User: My target is LYR motif-containing protein 2 from Coemansia: MTPTRANKGQPALSLQQFIQRGQVILMYRKYMRLTKQIPDKPSRREMREWIRGDFDRYRSESDPRRIEVLLAQASRQYKNMESGMFPIQ
My starting nanobody is: EVQLLESGGGEVQPGGSLRLSCAASGFTDKDYLSSWYRQAPGKQREWVSVIISGGLRFYAESVKGRFTISRDNAKNTLYLQMSSLRAEDTAVYYCAKNRMIHLVFYFDDEIYWGQGTLVTVKP

Here is the predicted structure of the unmutated complex.
């Protein structure tokens, strides 16, 4: 009876769609782990909220080509943030 | 509407310093992040630095330790203090603003751009 029931009768996801869901989840986790490097607790919470909101905007996106573009954007931005997250400047 | 205007560019010797400014007008709330980008001749535009809500600052590895981003909320102005400048820092520098909800996923039409200011570091 819960929303996790597979009895909705949906066609099986393609292998590509299944892999992409895993990639999105892993990317989200990478961002959340990155925020652990923010020493100020209020700032860390704020950053997590912004990241969560950003990912939530696309939670219902199902087009594999759009998801591929989104993952590439997130990966590029992750590298920028990772390289600069901690300098006091 | 919304306007961003950069200033402070010019010619400088290697090892020199410059401060860039970006005057913003027409922004009505605080939910924007503010960034500096640069584009060298023949290259793609690249991210340099960002300051987000709450004051957190991030820098590209190539400028870390040499550039400092800051803002003056009363003047609605963004700054980039550049020091220890190198020839490879020669570029047109742009300020940009986009909404905080576009931190991870964004498209070009969701970003407000200034017109740019040229920084030339003589070889």
């Amino acid at each position: 009876m819960t929303p996790t029931r597979a009895n909705k009768g949906q066609p099986a996801l393609s292998l590509q769609q299944f892999i992409q869901r895993g990639q999105v989840i892993l990317m989200y986790r990478k961002y959340m782990r990155l925020t652990k490097q923010i020493p100020d607790k209020p700032s860390r919470r704020e950053m997590r909220e912004w990241i969560r909101g950003d990912f939530d905007r696309y939670r219902s996106e199902s087009d594999p080509r759009r998801i591929e573009v989104l993952l590439a954007q997130a990966s590029r931005q992750y590298k920028n943030m990772e390289s600069g997250m901690f300098p006091i400047q | 509407e919304v306007q961003l205007l950069e200033s402070g560019g010019g010619e400088v010797q290697p090892g020199g310093s410059l401060r860039l400014s970006c005057a913003a007008s027409g922004f009505t709330d605080k939910d924007y992040l503010s960034s500096w980008y640069r584009q060298a001749p023949g290259k793609q535009r690249e991210w340099v630095s960002v300051i987000i809500s709450g004051g957190l600052r991030f820098y590209a590895e190539s400028v870390k330790g040499r550039f400092t981003i800051s803002r003056d909320n009363a003047k609605n102005t963004l700054y980039l203090q550049m020091s220890s400048l190198r020839a490879e820092d020669t570029a047109v520098y742009y300020c940009a603003k986009n909404r905080m909800i576009h931190l991870v996923f964004y498209f070009d039409d969701e970003i407000y751009w200034g017109q740019g200011t040229l920084v030339t570091v003589k070889p």
How does it sit?

Expert: Mostly against helices. In CDR3, V104 nestles among target Y31, I51, D54, F55 and A74, while F105 reaches target Y58 and L70. In CDR2, F58 covers target M47, G84 and M85. Numbering is sequential along each chain, not an antibody scheme. All structures and binding changes here are computed, not measured.

User: In round one, would G54T/I101Y hurt the binder's grip?

Expert: No, predicted binding holds about steady, so the start remains the template. T54 meets target P42 and hydrogen-bonds to S43, but Y101 trades target W50 and a backbone bond to R57 for G53. Gains and losses may cancel.

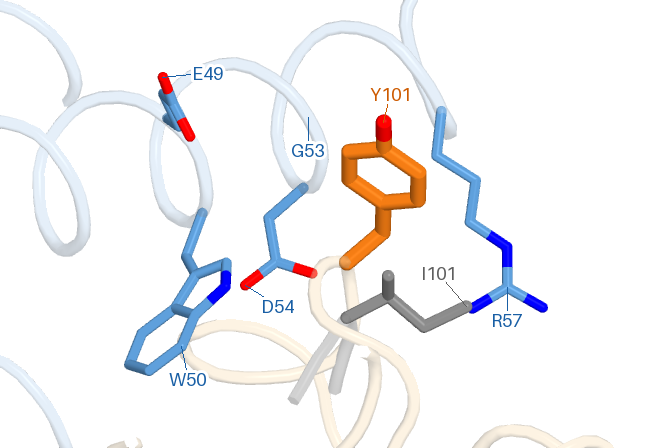
I101Y, old side chain gray and new orange, with target W50, G53 and R57 in blue. Only one of the repeated predictions is pictured each time, with dashes for its possible hydrogen bonds; only those that persist from model to model count as bonds in the text.

User: Would I52N/S53L/Y59H/V104I disrupt binding?

Expert: Yes, binding is predicted to suffer. No reliable pose emerges to explain it, though leucine lacks the hydroxyl with which binder S53 bonds to target E46.

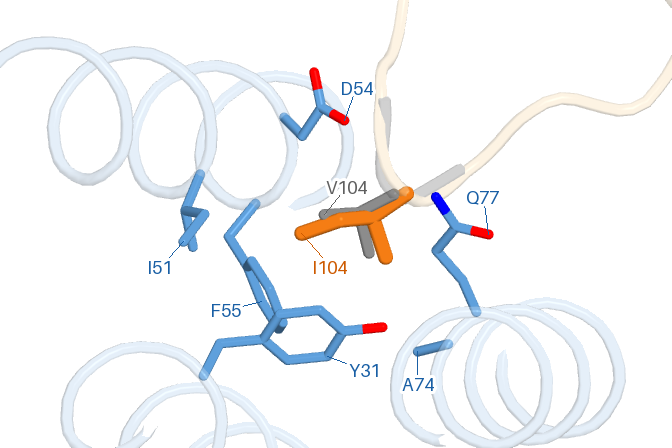
V104I among target Y31, I51, F55 and A74.

User: Which direction does affinity move with D31Y/Y106G/F107D?

Expert: Downward, in the prediction. The template's D31 rests on target W50, and its Y106 backbone bonds to target Q73. Glycine might loosen CDR3, but the variant's placement is too uncertain to tell.

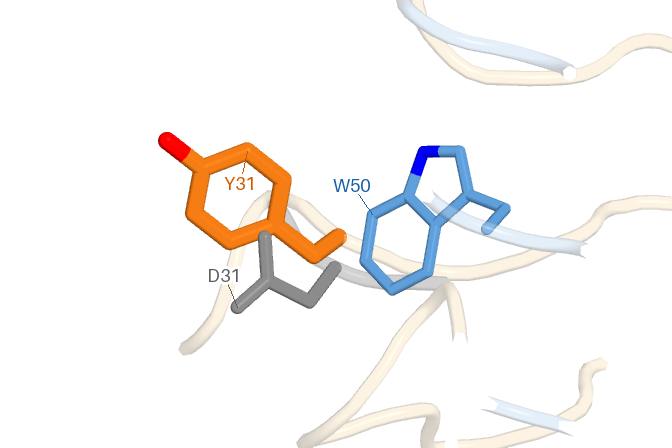
D31Y near target W50, overlaid on the template's pose.

User: Is I52F/G54T/I101Y/H102S likely to make the binder stickier?

Expert: Yes, it is predicted to be far stickier, and becomes the template. Where I52 only grazed target M47, F52 spans E46, M47 and W50. T54 hydrogen-bonds to target S43 and E46, and Y101 lies along target E49, W50, G53 and R57. Since G54T/I101Y alone changes little, adding I52F/H102S makes the difference. The larger ring plausibly fills a gap, while S102, like the histidine, makes scant contact.

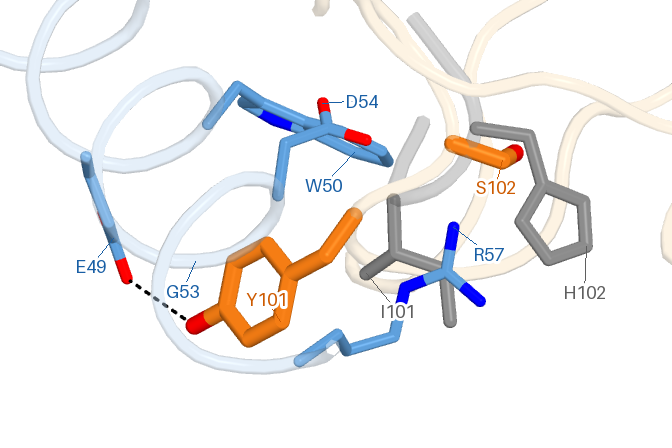
I101Y/H102S beside target E49, W50, D54 and R57.

User: How would Y59I/V104I change the interaction?

Expert: It is expected to strengthen it, and both mutations carry forward. Y59 only brushes target N80 in the outgoing template, whereas I59 pairs backbones with target G84 and leans on F86. Binder R57 also gains a backbone bond to that F86. I104 keeps valine's neighbours, perhaps filling their pocket more snugly, though neither mutation is isolated.

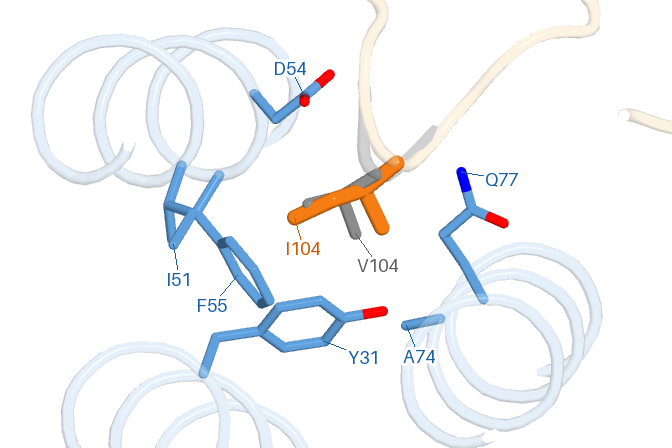
V104I with target Y31, I51, D54 and F55.

User: Would G55W/L56W/I104L/F107S hurt the grip?

Expert: Yes, modelled binding weakens greatly, with no dependable pose. Two tryptophans may crowd the place where L56 meets target I38, S43 and M47, and serine removes the ring touching target L70.

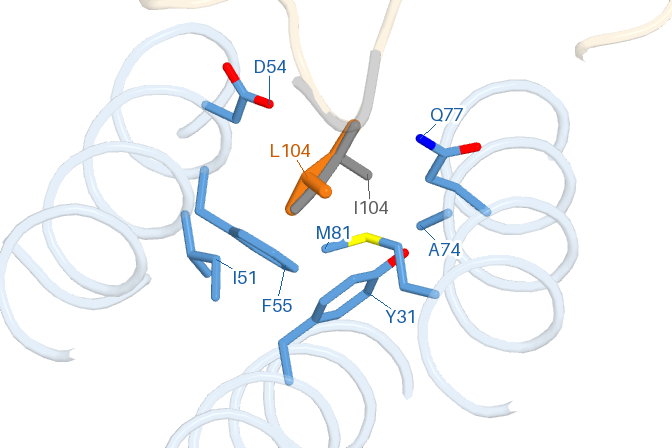
I104L among target Y31, I51, F55 and M81.

User: Would L56K/N98S/I104Y disrupt binding?

Expert: Yes, severely, by prediction. Without a trustworthy pose the reasons are guesses: tyrosine may overfill the pocket holding binder I104, and lysine brings charge toward the target's nonpolar I38 and M47.

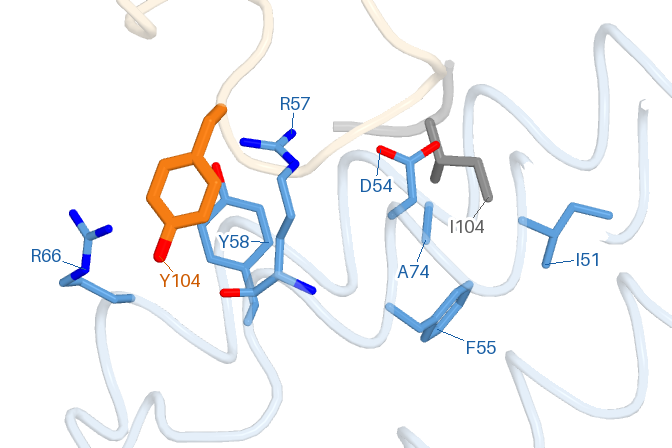
I104Y overlaid on the template's pose, near target I51, F55 and Y58.

User: Which way does affinity go with Y101R/I104M/F105K?

Expert: Sharply downward, as computed. R101 forms a salt bridge with target E49, but M104 loses target I51 and F55. K105 finds no lasting partner where phenylalanine touched target D54, F55, Y58, L70 and A74. The charge pair apparently cannot repay the lost hydrophobic packing.

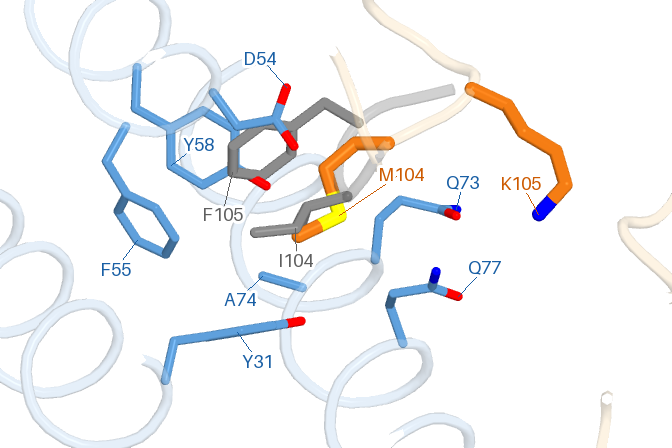
I104M/F105K with target Y31, F55, Y58 and A74.

User: Is L33A/D108E likely to make it stickier?

Expert: No, it is predicted to be much less sticky. Binder residue 33 still touches target W50, and 108 has no stable contact either way. The L103 backbone loses its bond to target Q77, but the contacts don't really explain so large a drop.

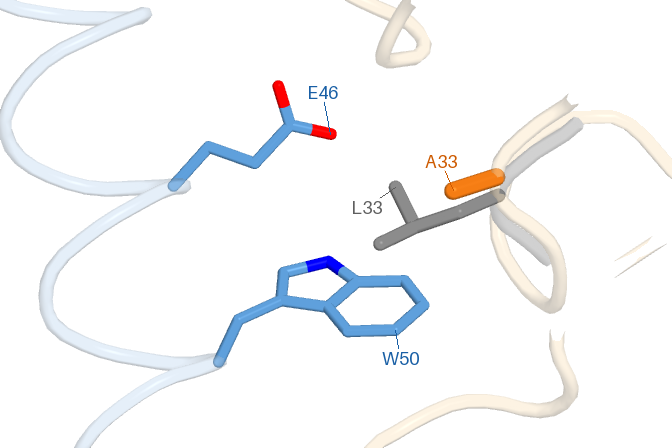
L33A beside target E46 and W50.

User: How would L56Y/L103F/E110D change the interaction?

Expert: It strengthens the modelled interaction, giving a new template. Y56 keeps target I38 and S43 and swaps M47 for M85. F103 shifts from target W50 and M81 to M47 and Q77, retaining its backbone bonds. D110 makes a salt bridge with target R57, which the glutamate did not. The rings may suit this methionine-rich surface, but the credit cannot be divided.

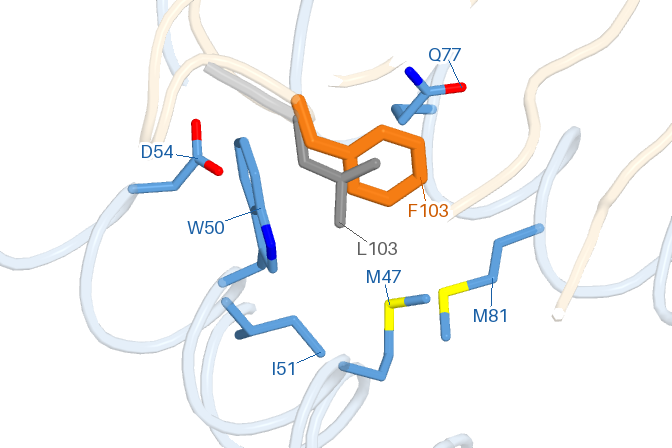
L103F among target M47, W50, Q77 and M81.

User: Would F58R/I59W hurt the grip?

Expert: Yes, the predicted grip is far weaker. F58 covers target M47, M81, G84 and M85, whereas arginine keeps only M85, probably being ill suited to so greasy a patch. W59 also loses the backbone pairing with target G84.

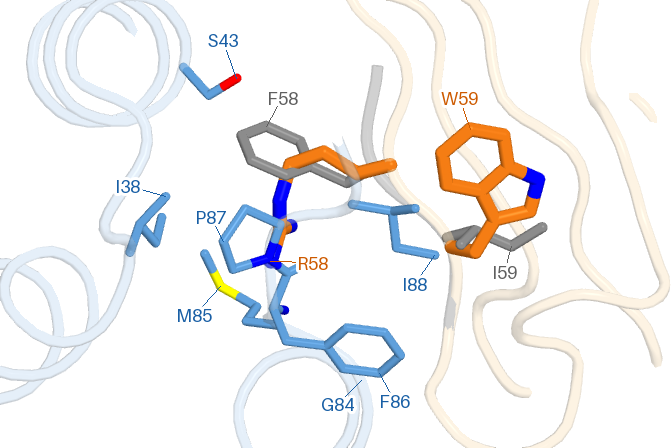
F58R/I59W near target G84, M85 and F86, with the old binder overlaid on the new pose.

User: Would Y56T/F58V/F105Y disrupt binding?

Expert: Yes, a large loss is expected. T56 hydrogen-bonds to target S43 but gives up I38 and M85, and V58 no longer reaches target M47 or G84. Y105 leaves target F55 and A74, perhaps because its hydroxyl resists burial there.

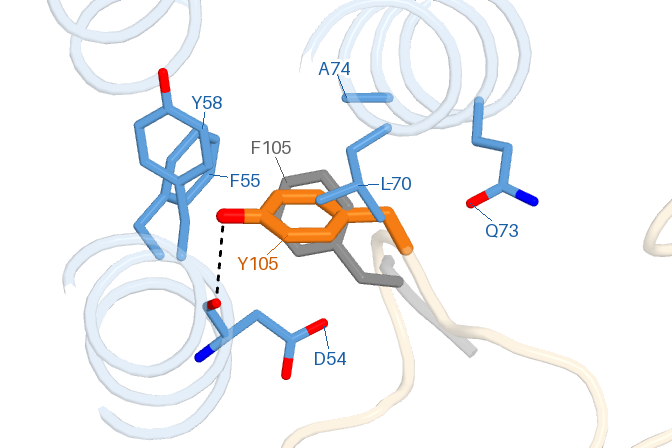
F105Y with target F55, Y58, L70 and Q73.

User: Where does affinity move with I59Y/S102P/F107D?

Expert: Far downward in the prediction, and no pose is convincing. Proline could distort the CDR3 backbone that bonds to target D54, while aspartate seems a poor substitute for a ring lying on target Y58 and L70.

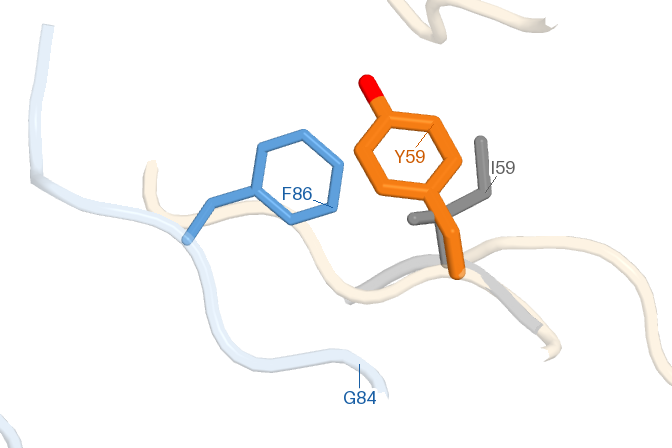
I59Y near target G84 and F86, overlaid on the template's pose.

User: Is I59Y/M100K/F103V/F107D likely to be stickier?

Expert: No, much less sticky, as modelled. K100 gains a salt bridge with target E49, but Y59 loses the backbone bond to target G84, V103 leaves target M47, and D107 lets go of target Y58 and L70. Those losses probably outweigh the bridge.

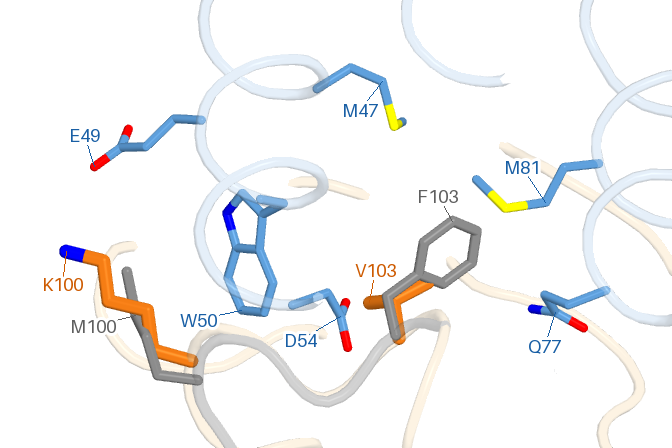
F103V/M100K beside target M47, E49, W50 and Q77.

User: How would L33M/F52Y/Y56I/M100L change the interaction?

Expert: It is predicted to weaken it greatly. Y52 stops packing against target E46, I56 retains only target S43, and L100 slips off target W50. Binder S53 and T54 also lose backbone bonds to E46, suggesting that modest swaps together unsettle CDR2.

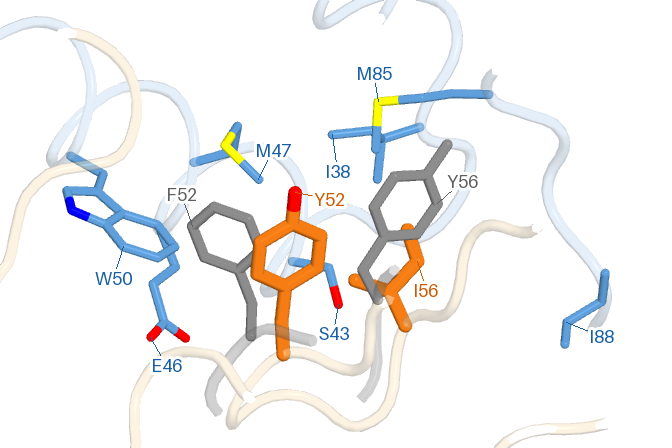
Y56I/F52Y with target I38, S43, E46 and W50.

User: Would Y56F/I59Y/F103L/F107D hurt the grip?

Expert: Yes, computed binding falls steeply. F56 keeps tyrosine's partners and adds target F86, so the trouble probably lies elsewhere. Y59 loses the bond to target G84, L103 moves from target M47 to W50, and D107 abandons target Y58 and L70.

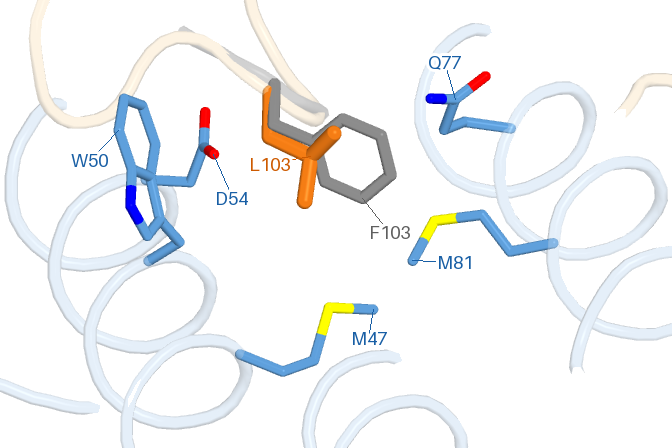
F103L among target M47, W50, D54 and Q77.

User: Which design is best overall?

Expert: The round ten template, predicted to bind far better than the start, with a confidently modelled interface. It carries I52F/G54T/L56Y/Y59I/I101Y/H102S/L103F/V104I/E110D: EVQLLESGGGEVQPGGSLRLSCAASGFTDKDYLSSWYRQAPGKQREWVSVIFSTGYRFIAESVKGRFTISRDNAKNTLYLQMSSLRAEDTAVYYCAKNRMYSFIFYFDDDIYWGQGTLVTVKP

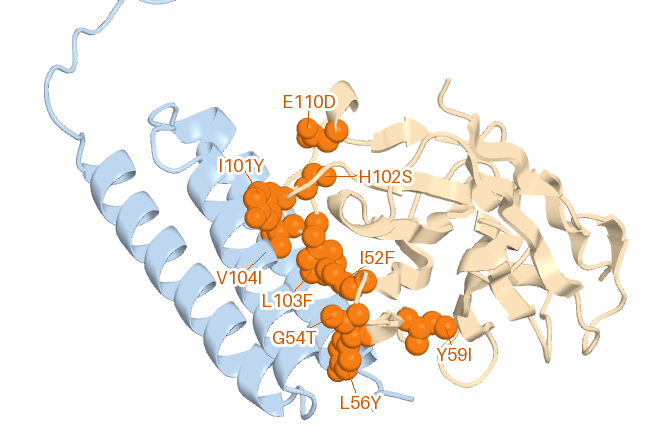
The final complex, target pale blue and binder pale orange, with mutated side chains as orange spheres.

User: What does this target want from a binder?

Expert: The predictions favor hydrophobic packing from two loops, edged by polar bonds. In CDR3, that means isoleucine at 104 and phenylalanine at 105 against target F55 and A74, rings at 101, 103 and 107, and backbone bonds to target D54, R57 and Q77. In CDR2, they favor rings at 52, 56 and 58 across target M47, W50 and M85, with I59 pairing backbones with target G84. At the edges, binder T54 bonds to target S43 and E46, and binder D110 pairs with target R57.

They disfavor designs that put charge at binder 58, 105 or 107, shrink the CDR2 rings, put bulky rings at 59 or 104, or trade packing for a salt bridge. Because the mutations come in groups, each single-position preference remains an inference.